Designing a minibinder against bacterial serine acetyltransferase

This site on bacterial serine acetyltransferase asks a binder to cover a greasy, largely helical surface while accommodating the charges scattered across it. Tryptophans, leucines and valines offer nonpolar area to bury, but the arginines and the aspartate among them need either polar partners or continued access to water.

The target sequence is: MRLHSPELLWQWSRDLLRRGWKLPARIVKTVNFTLHKCLLPAEAEVGEGVILEHYALGIVMHPQVRIGKRCRIYHHVTLAAETWIGSPHFITLEDDVTIGAHCIVVARPNTPLTVGQKSVLGAGSVLTKSIPPFEIWAGNPARKIGNVSHPS

The starting design, a minibinder of 91 residues, is: GKDDEKVEKIIEGVAKVIIRVVRKKIKKDKKKGGKDDEDKKELKKALKELEKEVKKLEKKAKKDPKDKKIKELIEVLKILIEILKAIIKKL

Co-folded model of the target and the binder:
């Protein structure tokens, strides 16, 4: 993990916030925005091995986001939840999810949205509904276009 | 305790400098860059203050190696030191 990468700065901001260091967490988030042009919330839950492609350029996320292990999120992805911080409503990316470049994931007001494990959202898509595991979705609005090959 | 309170005040002072310089940099990127040397000096002063405080806390941690609060304070300050170094390098 590179020093001052968007992933490392995001991790620091989350660690600081969990320890109750709100102002330092906000500073790290602001620096991440200044250096990499990404808005990554310290409130998010993020699993190990998450990759933000192309230095997270243009990625914007609402604080009510949960990201599983080994997810890959490309540049210019928006994860927009229409809810408040501390609500039970999350955008959840389960383990091994891929979100292609320039996708917009928009949860309906006060409604959770889950992208199931190993599913793929194709570049340029607008997603407003949950995706079951092992599926490939694309388009605006996004719809199922195939299945991810499941290990046999 | 007294160490927590001192560290929080130092963090607030450093935060004011970082936020002011970062916001000033954003405005100057829209017009033109100027006085980057003065901003570097302010950031370097903040960096030296943080490094001094880390040294003091490291000495206290040696005297009480099981004090997890002192270790946590050191970790927070070291993150801010890395942030300051990154900002200074970019200026």
């Amino acid at each position: 993990m590179r020093l001052h990468s968007p992933e490392l700065l995001w991790q620091w901001s989350r660690d600081l916030l969990r320890r109750g260091w709100k102002l330092p967490a906000r500073i790290v988030k602001t620096v991440n925005f200044t250096l990499h042009k990404c808005l990554l919330p310290a409130e998010a839950e993020v699993g190990e091995g998450v990759i933000l492609e192309h230095y997270a350029l243009g990625i914007v996320m609402h604080p009510q986001v949960r990201i599983g292990k080994r997810c890959r999120i490309y540049h210019h992805v928006t994860l927009a939840a229409e809810t408040w911080i501390g609500s039970p409503h999350f955008i959840t990316l389960e383990d091994d999810v891929t979100i292609g470049a320039h996708c917009i994931v928009v949860a309906r007001p006060n409604t959770p949205l889950t992208v199931g494990q190993k599913s793929v959202l194709g570049a340029g898509s607008v997603l407003t509904k949950s995706i079951p595991p092992f599926e490939i979705w694309a388009g605006n609005p996004a719809r199922k276009i195939g299945n991810v090959s499941h290990p046999s | 305790g007294k160490d927590d309170e001192k560290v929080e005040k130092i963090i607030e002072g450093v935060a004011k400098v970082i936020i002011r310089v970062v916001r000033k940099k954003i405005k100057k990127d829209k017009k033109k860059g100027g006085k980057d040397d003065e901003d570097k000096k302010e950031l370097k002063k903040a960096l030296k203050e943080l490094e001094k405080e880390v040294k003091k806390l490291e000495k206290k941690a040696k005297k009480d190696p099981k004090d997890k609060k002192i270790k946590e304070l050191i970790e927070v300050l070291k993150i801010l030191i890395e942030i300051l170094k990154a900002i200074i390098k970019k200026l």

All structures and outcomes here are computed from models of the interface, and none is measured. Each trial alters the running best, which at first is the starting design, a protein that cannot be placed reliably on the target.

Trial 1. Valine 22 to leucine lengthens a side chain in the binder's first helix, where no contacts can yet be assigned. Predicted binding is about the same, and the starting design stays. The variant has no dependable placement either, so one extra carbon here seems insufficient to settle the binder on the target.

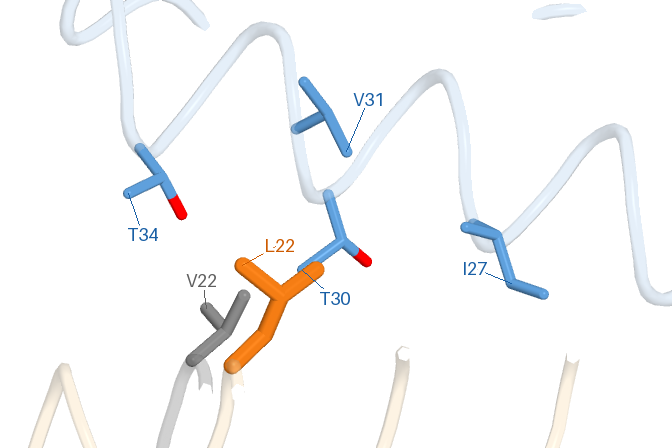
Valine 22 to leucine, with the old side chain in gray, the new one in orange, and target Ile27, Thr30, Val31 and Thr34 in blue. Dashes in these pictures mark polar contacts in a single prediction; the text follows the consensus of the predictions, so the two can differ.

Trial 2. Isoleucine 18 to aspartate in the first helix comes with valine 76 to phenylalanine and leucine 80 to serine in the third, again with no known partners for the old residues. The variant is a poorer predicted binder and is dropped. Its position remains uncertain, so contacts cannot explain the result, though making two nonpolar side chains polar may remove useful packing surface.

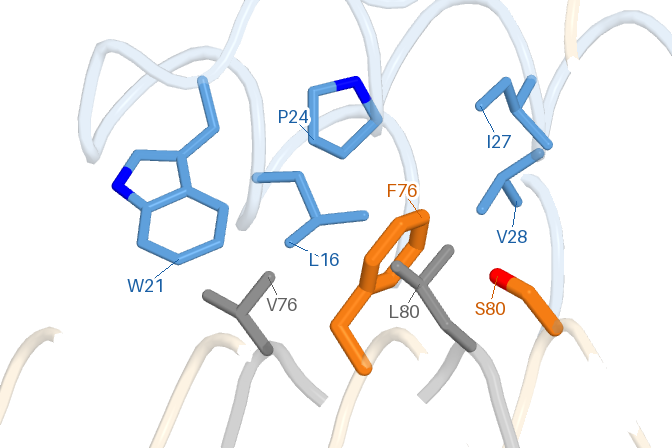
Valine 76 to phenylalanine and leucine 80 to serine, with target Leu16, Trp21, Pro24, Ile27 and Val28.

Trial 3. Glutamate 8 to lysine, valine 22 to leucine and glutamate 75 to phenylalanine are made together on the unplaced starting design. The combination is predicted to stabilize the complex and becomes the running best. The binder now has a defined seat, with its Lys8 against target Trp21, Leu22 against target Thr30 and Phe75 against target Arg19. Lysine can lay its methylene groups along an indole, and a phenyl ring offers arginine a flat face, so both pairings make chemical sense. Leucine alone made no difference in trial 1, which suggests that at least one glutamate replacement is needed.

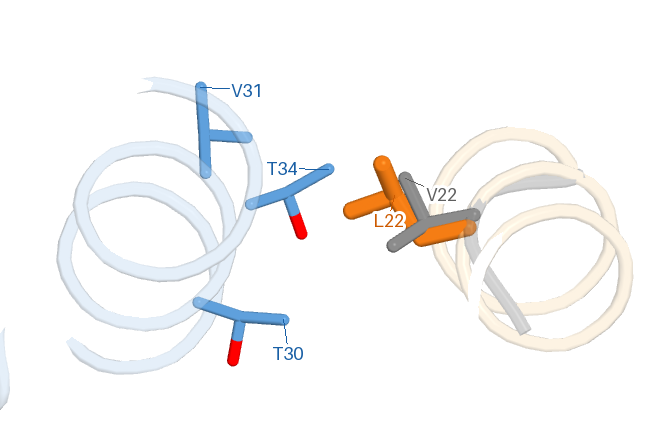
Valine 22 to leucine, with target Thr30, Val31 and Thr34.

Trial 4. Glutamate 72 to aspartate shortens a third-helix residue that hydrogen bonds to target Trp21. The result is a better predicted binder, and the replacement is carried forward. Asp72 keeps that hydrogen bond and adds a salt bridge to target Arg19. Since the charge is unchanged, the gain probably comes from geometry, with the shorter side chain holding its carboxylate where both partners can reach it.

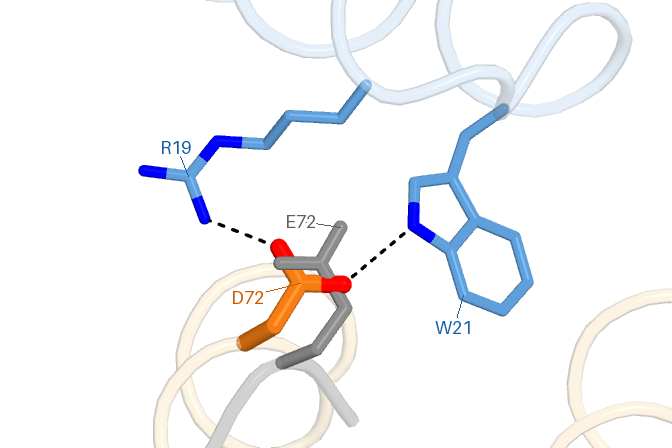
Glutamate 72 to aspartate, with target Arg19 and Trp21.

Trial 5. Isoleucine 83 to valine trims a third-helix side chain that rests on target Val28 and Val31. The predicted stability of the complex hardly moves, and isoleucine stays. Val83 only grazes those two residues, while binder Ala15 picks up a contact with target Ile27. A small loss in one place may be offset in the other.

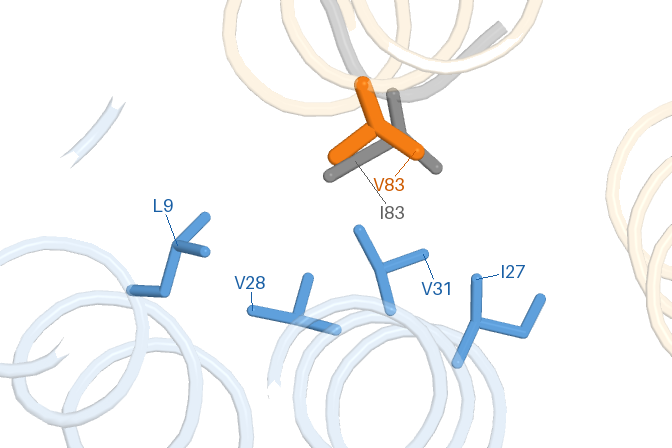
Isoleucine 83 to valine, with target Leu9, Ile27, Val28 and Val31.

Trial 6. Isoleucine 11 to methionine alters a first-helix residue lying against target Trp21. This is predicted to destabilize the complex severely and is not kept. Met11 still meets Trp21 and also reaches target Pro24, and binder Ala15 gains target Ile27, but binder Phe75 loses target Asp15. These contacts do not readily explain so large a penalty. Perhaps the branched isoleucine fits beside the tryptophan in a way that a flexible chain cannot reproduce.

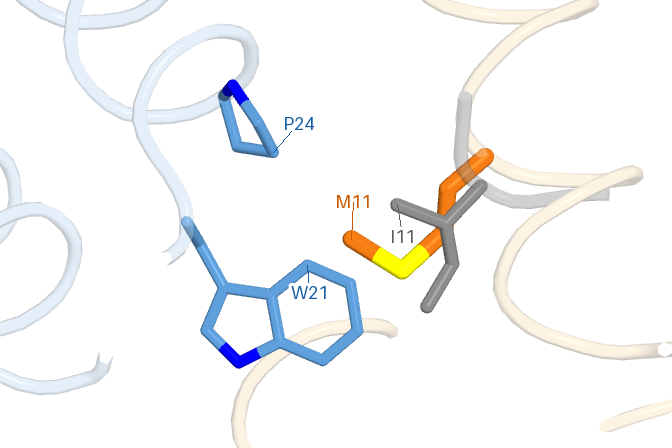
Isoleucine 11 to methionine, with target Trp21 and Pro24.

Trial 7. The replacements are lysine 8 to valine, phenylalanine 75 to asparagine and leucine 80 to tyrosine. On the target, the lysine touches Trp21, the phenylalanine covers Asp15 and Arg19, and the leucine just brushes Pro24. The variant is a far poorer predicted binder, so the running best stands. It no longer has a reliable placement. Removing two side chains that arrived with the defined interface is a plausible cause, although the bulky tyrosine could also interfere.

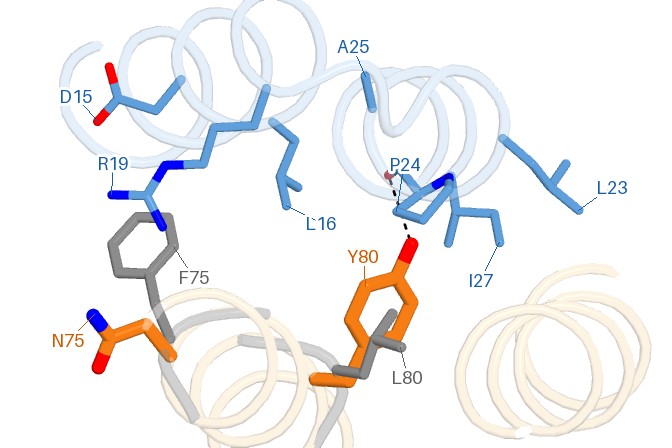
Leucine 80 to tyrosine and phenylalanine 75 to asparagine, with target residues including Asp15, Arg19 and Pro24.

Trial 8. Isoleucine 11 to valine, isoleucine 79 to valine and glutamate 82 to methionine all involve the target's tryptophans. Binder Ile11 touches target Trp21, Ile79 touches target Trp12 and Leu16, and Glu82 lies against that same Trp12. Together they are predicted to destabilize the complex greatly, and the set is discarded. Val11 adds target Pro24 and Met82 adds target Leu3, but Val79 loses Leu16, and binder Asp72 loses its hydrogen bond to Trp21. As in trial 6, changing position 11 accompanies a lost contact on the third helix, which hints at a disturbed fit around Trp21 without isolating the cause.

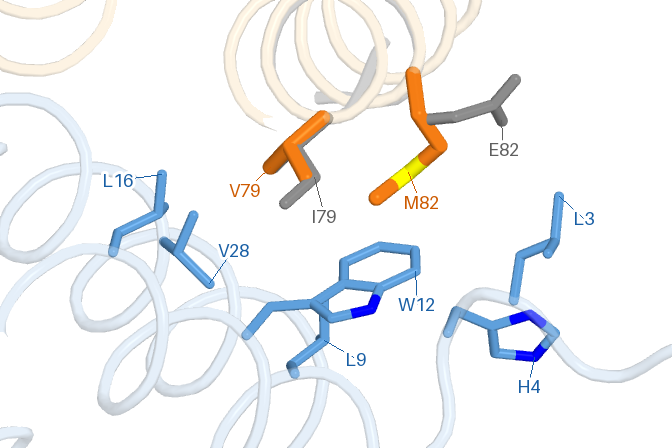
Isoleucine 79 to valine and glutamate 82 to methionine, with target residues including Leu3, Trp12 and Leu16.

Trial 9. Leucine 22 to isoleucine moves the branch point of the side chain that sits on target Thr30. The variant is neither a better nor a poorer predicted binder, and leucine remains. Ile22 makes only glancing contact with the threonine, suggesting that close packing at this spot contributes little.

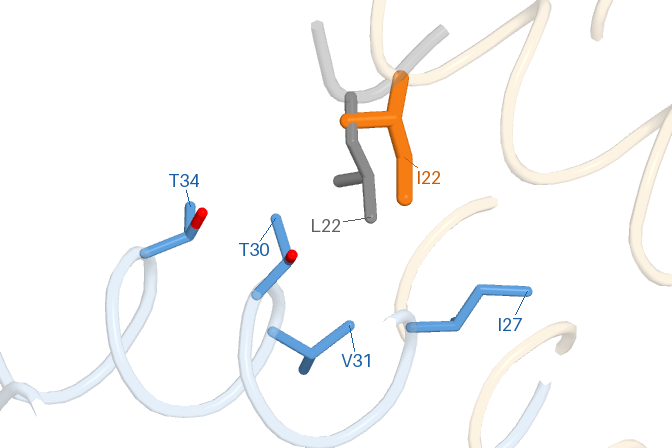
Leucine 22 to isoleucine, with target Ile27, Thr30, Val31 and Thr34.

Trial 10. Arginine 23 to tryptophan is paired with valine 76 to arginine. Binder Arg23 lies near the like charge of target Arg26, while Val76 nestles against target Leu16 and Trp21. A large destabilization of the complex is predicted, and neither replacement is kept. The binder cannot be positioned with confidence. Any relief of charge repulsion is probably outweighed by forcing a long, charged side chain into a nonpolar contact, though the new tryptophan may carry its own cost.

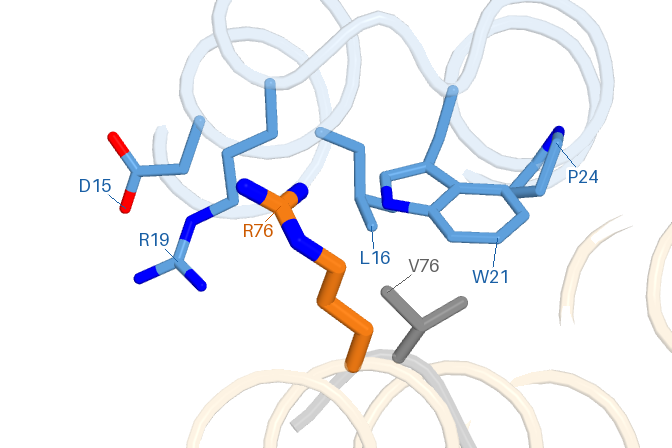
Valine 76 to arginine, with the variant superimposed on the earlier design's pose beside target Asp15, Leu16, Arg19, Trp21 and Pro24.

Trial 11. Aspartate 72 to proline and isoleucine 79 to leucine both fall in the third helix. The aspartate links target Arg19 and Trp21, and the isoleucine contacts target Trp12 and Leu16. This gives a much poorer predicted binder, which is set aside. No trustworthy arrangement emerges. Proline can supply neither the salt bridge nor the side-chain hydrogen bond and may distort the helix, making it the likelier culprit, but the leucine is not cleared.

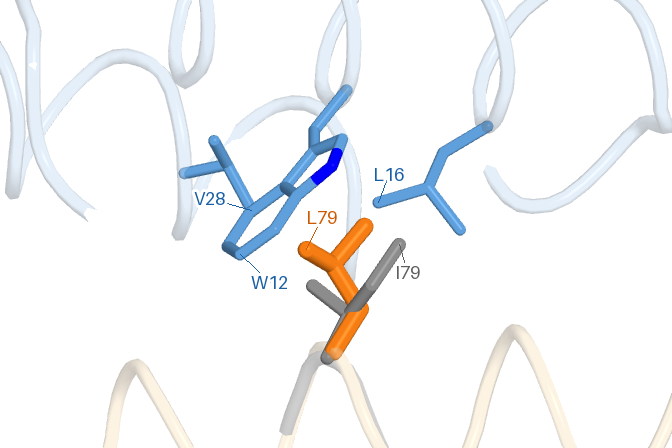
Isoleucine 79 to leucine, with the variant overlaid on the earlier design's pose beside target Trp12, Leu16 and Val28.

Trial 12. Lysine 16 to isoleucine joins isoleucine 79 to leucine and isoleucine 83 to leucine. The lysine skims target Leu23, Ile79 meets target Trp12 and Leu16, and Ile83 meets target Val28 and Val31. The set is predicted to destabilize the complex sharply, leaving the running best unchanged. Again the binder's placement is lost. Leucine matches isoleucine in size but branches farther from the backbone, so shape may matter here. Leu79 is common to this trial and the previous one, though neither tests it alone.

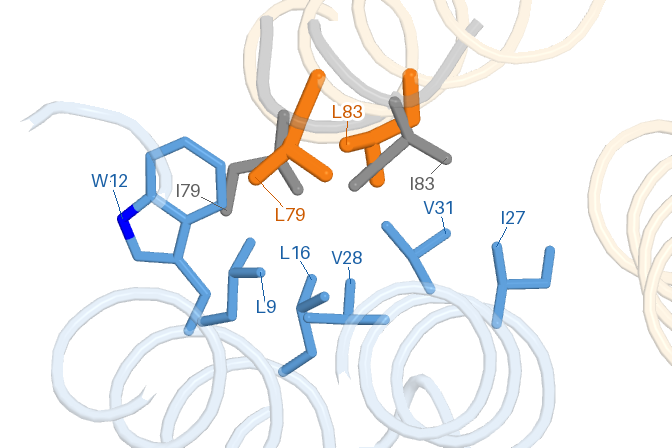
Isoleucine 79 to leucine and isoleucine 83 to leucine, with target residues including Trp12, Leu16, Val28 and Val31.

Trial 13. Isoleucine 19 to methionine changes a first-helix residue in contact with target Leu23 and Ile27. The variant is a better predicted binder and takes over as the running best. Met19 keeps Ile27 and trades Leu23 for target Arg26. Its longer, unbranched chain probably suits the extended flank of the arginine. The same exchange was costly at position 11, so its value depends on the surroundings.

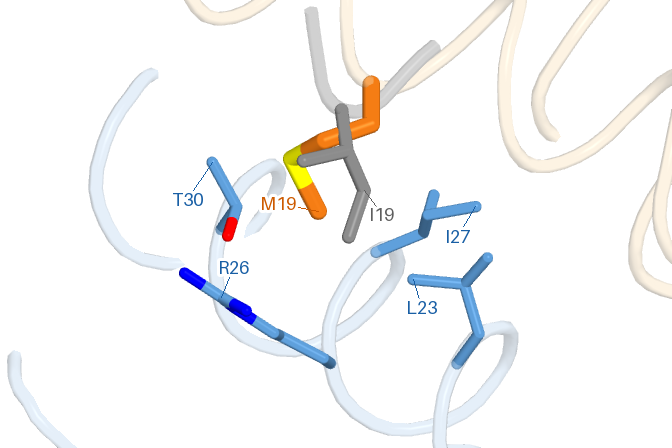
Isoleucine 19 to methionine, with target Leu23, Arg26, Ile27 and Thr30.

Trial 14. Glutamate 12 to methionine comes with isoleucine 79 to valine. The glutamate, in the first helix, has no consistent target partner, whereas the isoleucine touches target Trp12 and Leu16. The pair is predicted to stabilize the complex, and both are carried forward. Binder Met12 lies across target Trp21 and Leu23, Val79 retains only Trp12, and binder Phe75 also reaches Trp12. The methionine's new nonpolar contacts seem the likeliest source of the gain, but the two effects are not separated. Valine at 79, also present in trial 8, is at least tolerated in this setting.

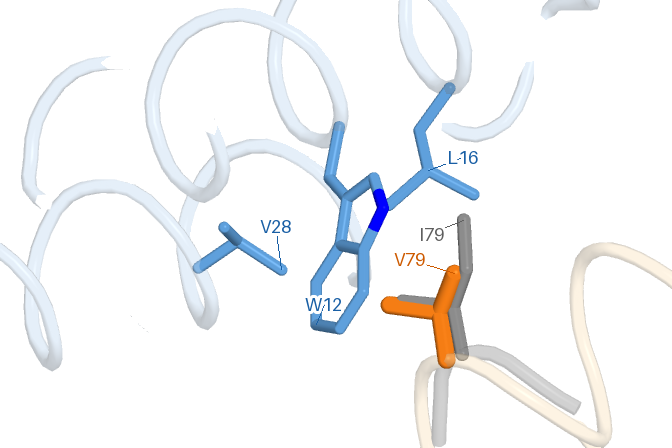
Isoleucine 79 to valine, with target Trp12, Leu16 and Val28.

Trial 15. Alanine 15 to valine and valine 76 to tryptophan enlarge two interface residues, the first touching target Leu23 and the second target Leu16 and Trp21. A far poorer predicted binder results, and it is discarded. There is no reliable model of its contacts, but crowding is a reasonable inference, since both old side chains already reach the target and an indole needs much more room than valine does.

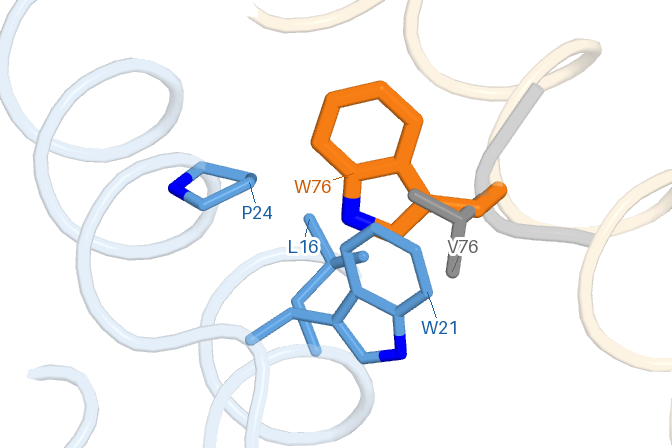
Valine 76 to tryptophan, with target Leu16, Trp21 and Pro24.

Trial 16. Isoleucine 26 to methionine in the first helix accompanies alanine 86 to isoleucine in the third. The old residues only just reach target Thr30 and His4, respectively. Stabilization of the complex is predicted, and this becomes the running best. Met26 now rests on Thr30, while Ile86 contacts target His4, Val31 and Leu35. Both replacements appear to fill space left open at this end of the interface, and either or both could account for the gain.

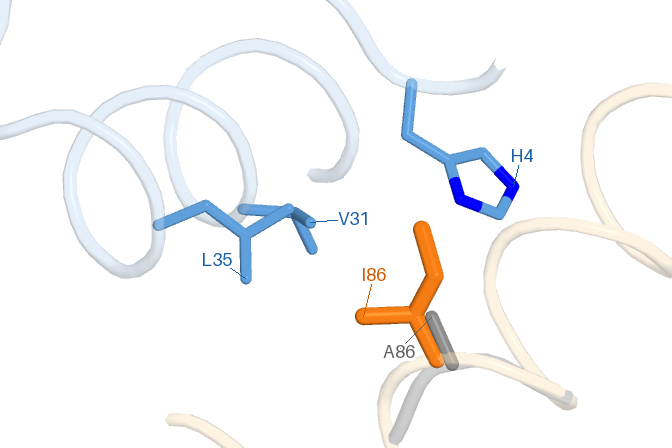
Alanine 86 to isoleucine, with target His4, Val31 and Leu35.

Trial 17. Valine 76 to alanine is combined with isoleucine 83 to methionine. The valine touches target Leu16 and Trp21, and the isoleucine target Val28 and Val31. Predicted binding is essentially unchanged, so neither is adopted. Ala76 keeps only Trp21, while Met83 holds both valines and adds target Trp12 and Ile27. Binder Val79 also gains Leu16, and binder Leu80 settles against target Pro24. The packing seems to be redistributed with no net benefit.

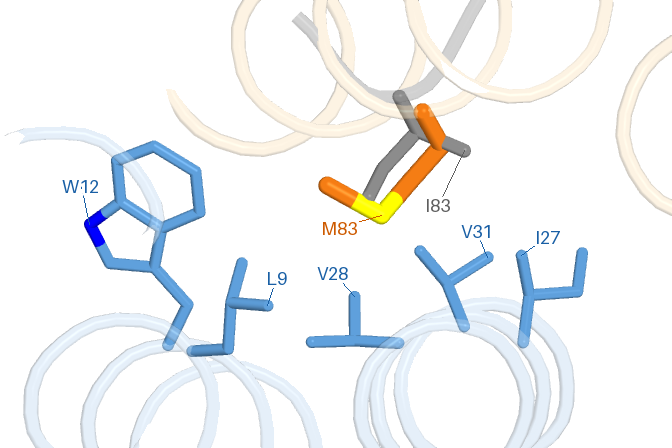
Isoleucine 83 to methionine, with target Leu9, Trp12, Ile27, Val28 and Val31.

Trial 18. Aspartate 67 to asparagine removes a charge from a binder loop position that has no lasting contact with the target. It is predicted neither to stabilize nor to destabilize the complex appreciably, and aspartate stays. Asn67 finds no steady partner either, which probably explains the indifference.

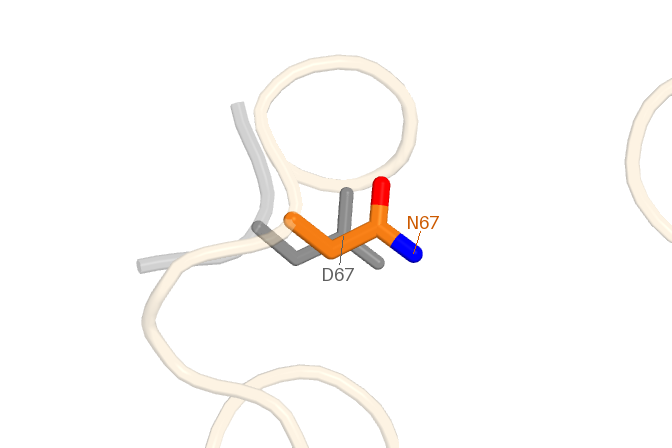
Aspartate 67 to asparagine, with no target residue near enough to be drawn.

The best design overall is the one from trial 16, a far better predicted binder than the start, with a confidently modelled interface. Its retained replacements give it Lys8, Met12, Met19, Leu22, Met26, Asp72, Phe75, Val79 and Ile86.

Its sequence is: GKDDEKVKKIIMGVAKVIMRVLRKKMKKDKKKGGKDDEDKKELKKALKELEKEVKKLEKKAKKDPKDKKIKDLIFVLKVLIEILKIIIKKL

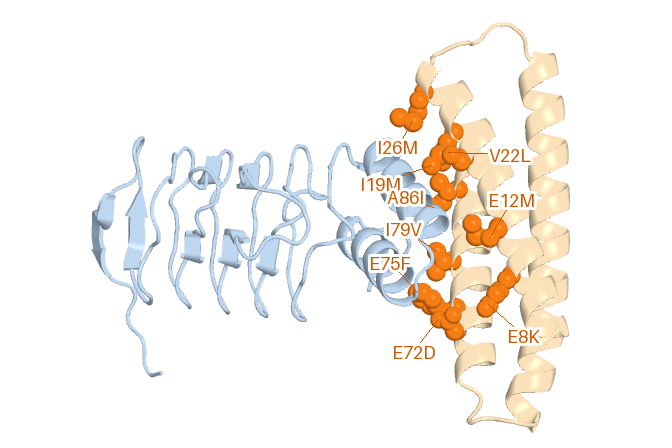
The whole final complex, with the target in pale blue, the binder in pale orange and the side chains that differ from the start as orange spheres.

The predictions favor a mostly nonpolar face built from the binder's first and third helices. Target Trp21 is its focus, surrounded by binder Lys8, Ile11, Met12, Leu73 and Val76, with isoleucine preferred at 11 and a small side chain at 76. Beside this cluster, a short acid at binder position 72 links target Trp21 and Arg19, and an aromatic ring at 75 covers target Asp15, Leu16 and Arg19.

Along the first helix, the favored pattern is a small Ala15 against target Leu23, followed by Ile18, Met19, Leu22 and Met26 over the target helix bearing Arg26, Ile27, Thr30 and Val31. On the third, binder Val79 and Glu82 meet target Trp12, with the glutamate also hydrogen bonding to target His4. Binder Ile83, Ile86 and Ile87 together cover the aliphatic patch of target Val28, Val31 and Leu35, and position 83 allows some variation.

The clearest thing to avoid is methionine at 11. On weaker evidence, because they come only in combinations, the predictions also disfavor bulky or charged residues at 76, proline at 72, leucine at 79 and giving up Lys8 and Phe75. In general they favor longer nonpolar side chains where the binder falls just short of the target, as at 12, 26 and 86, and compact ones where it already fits closely, as at 15 and 76.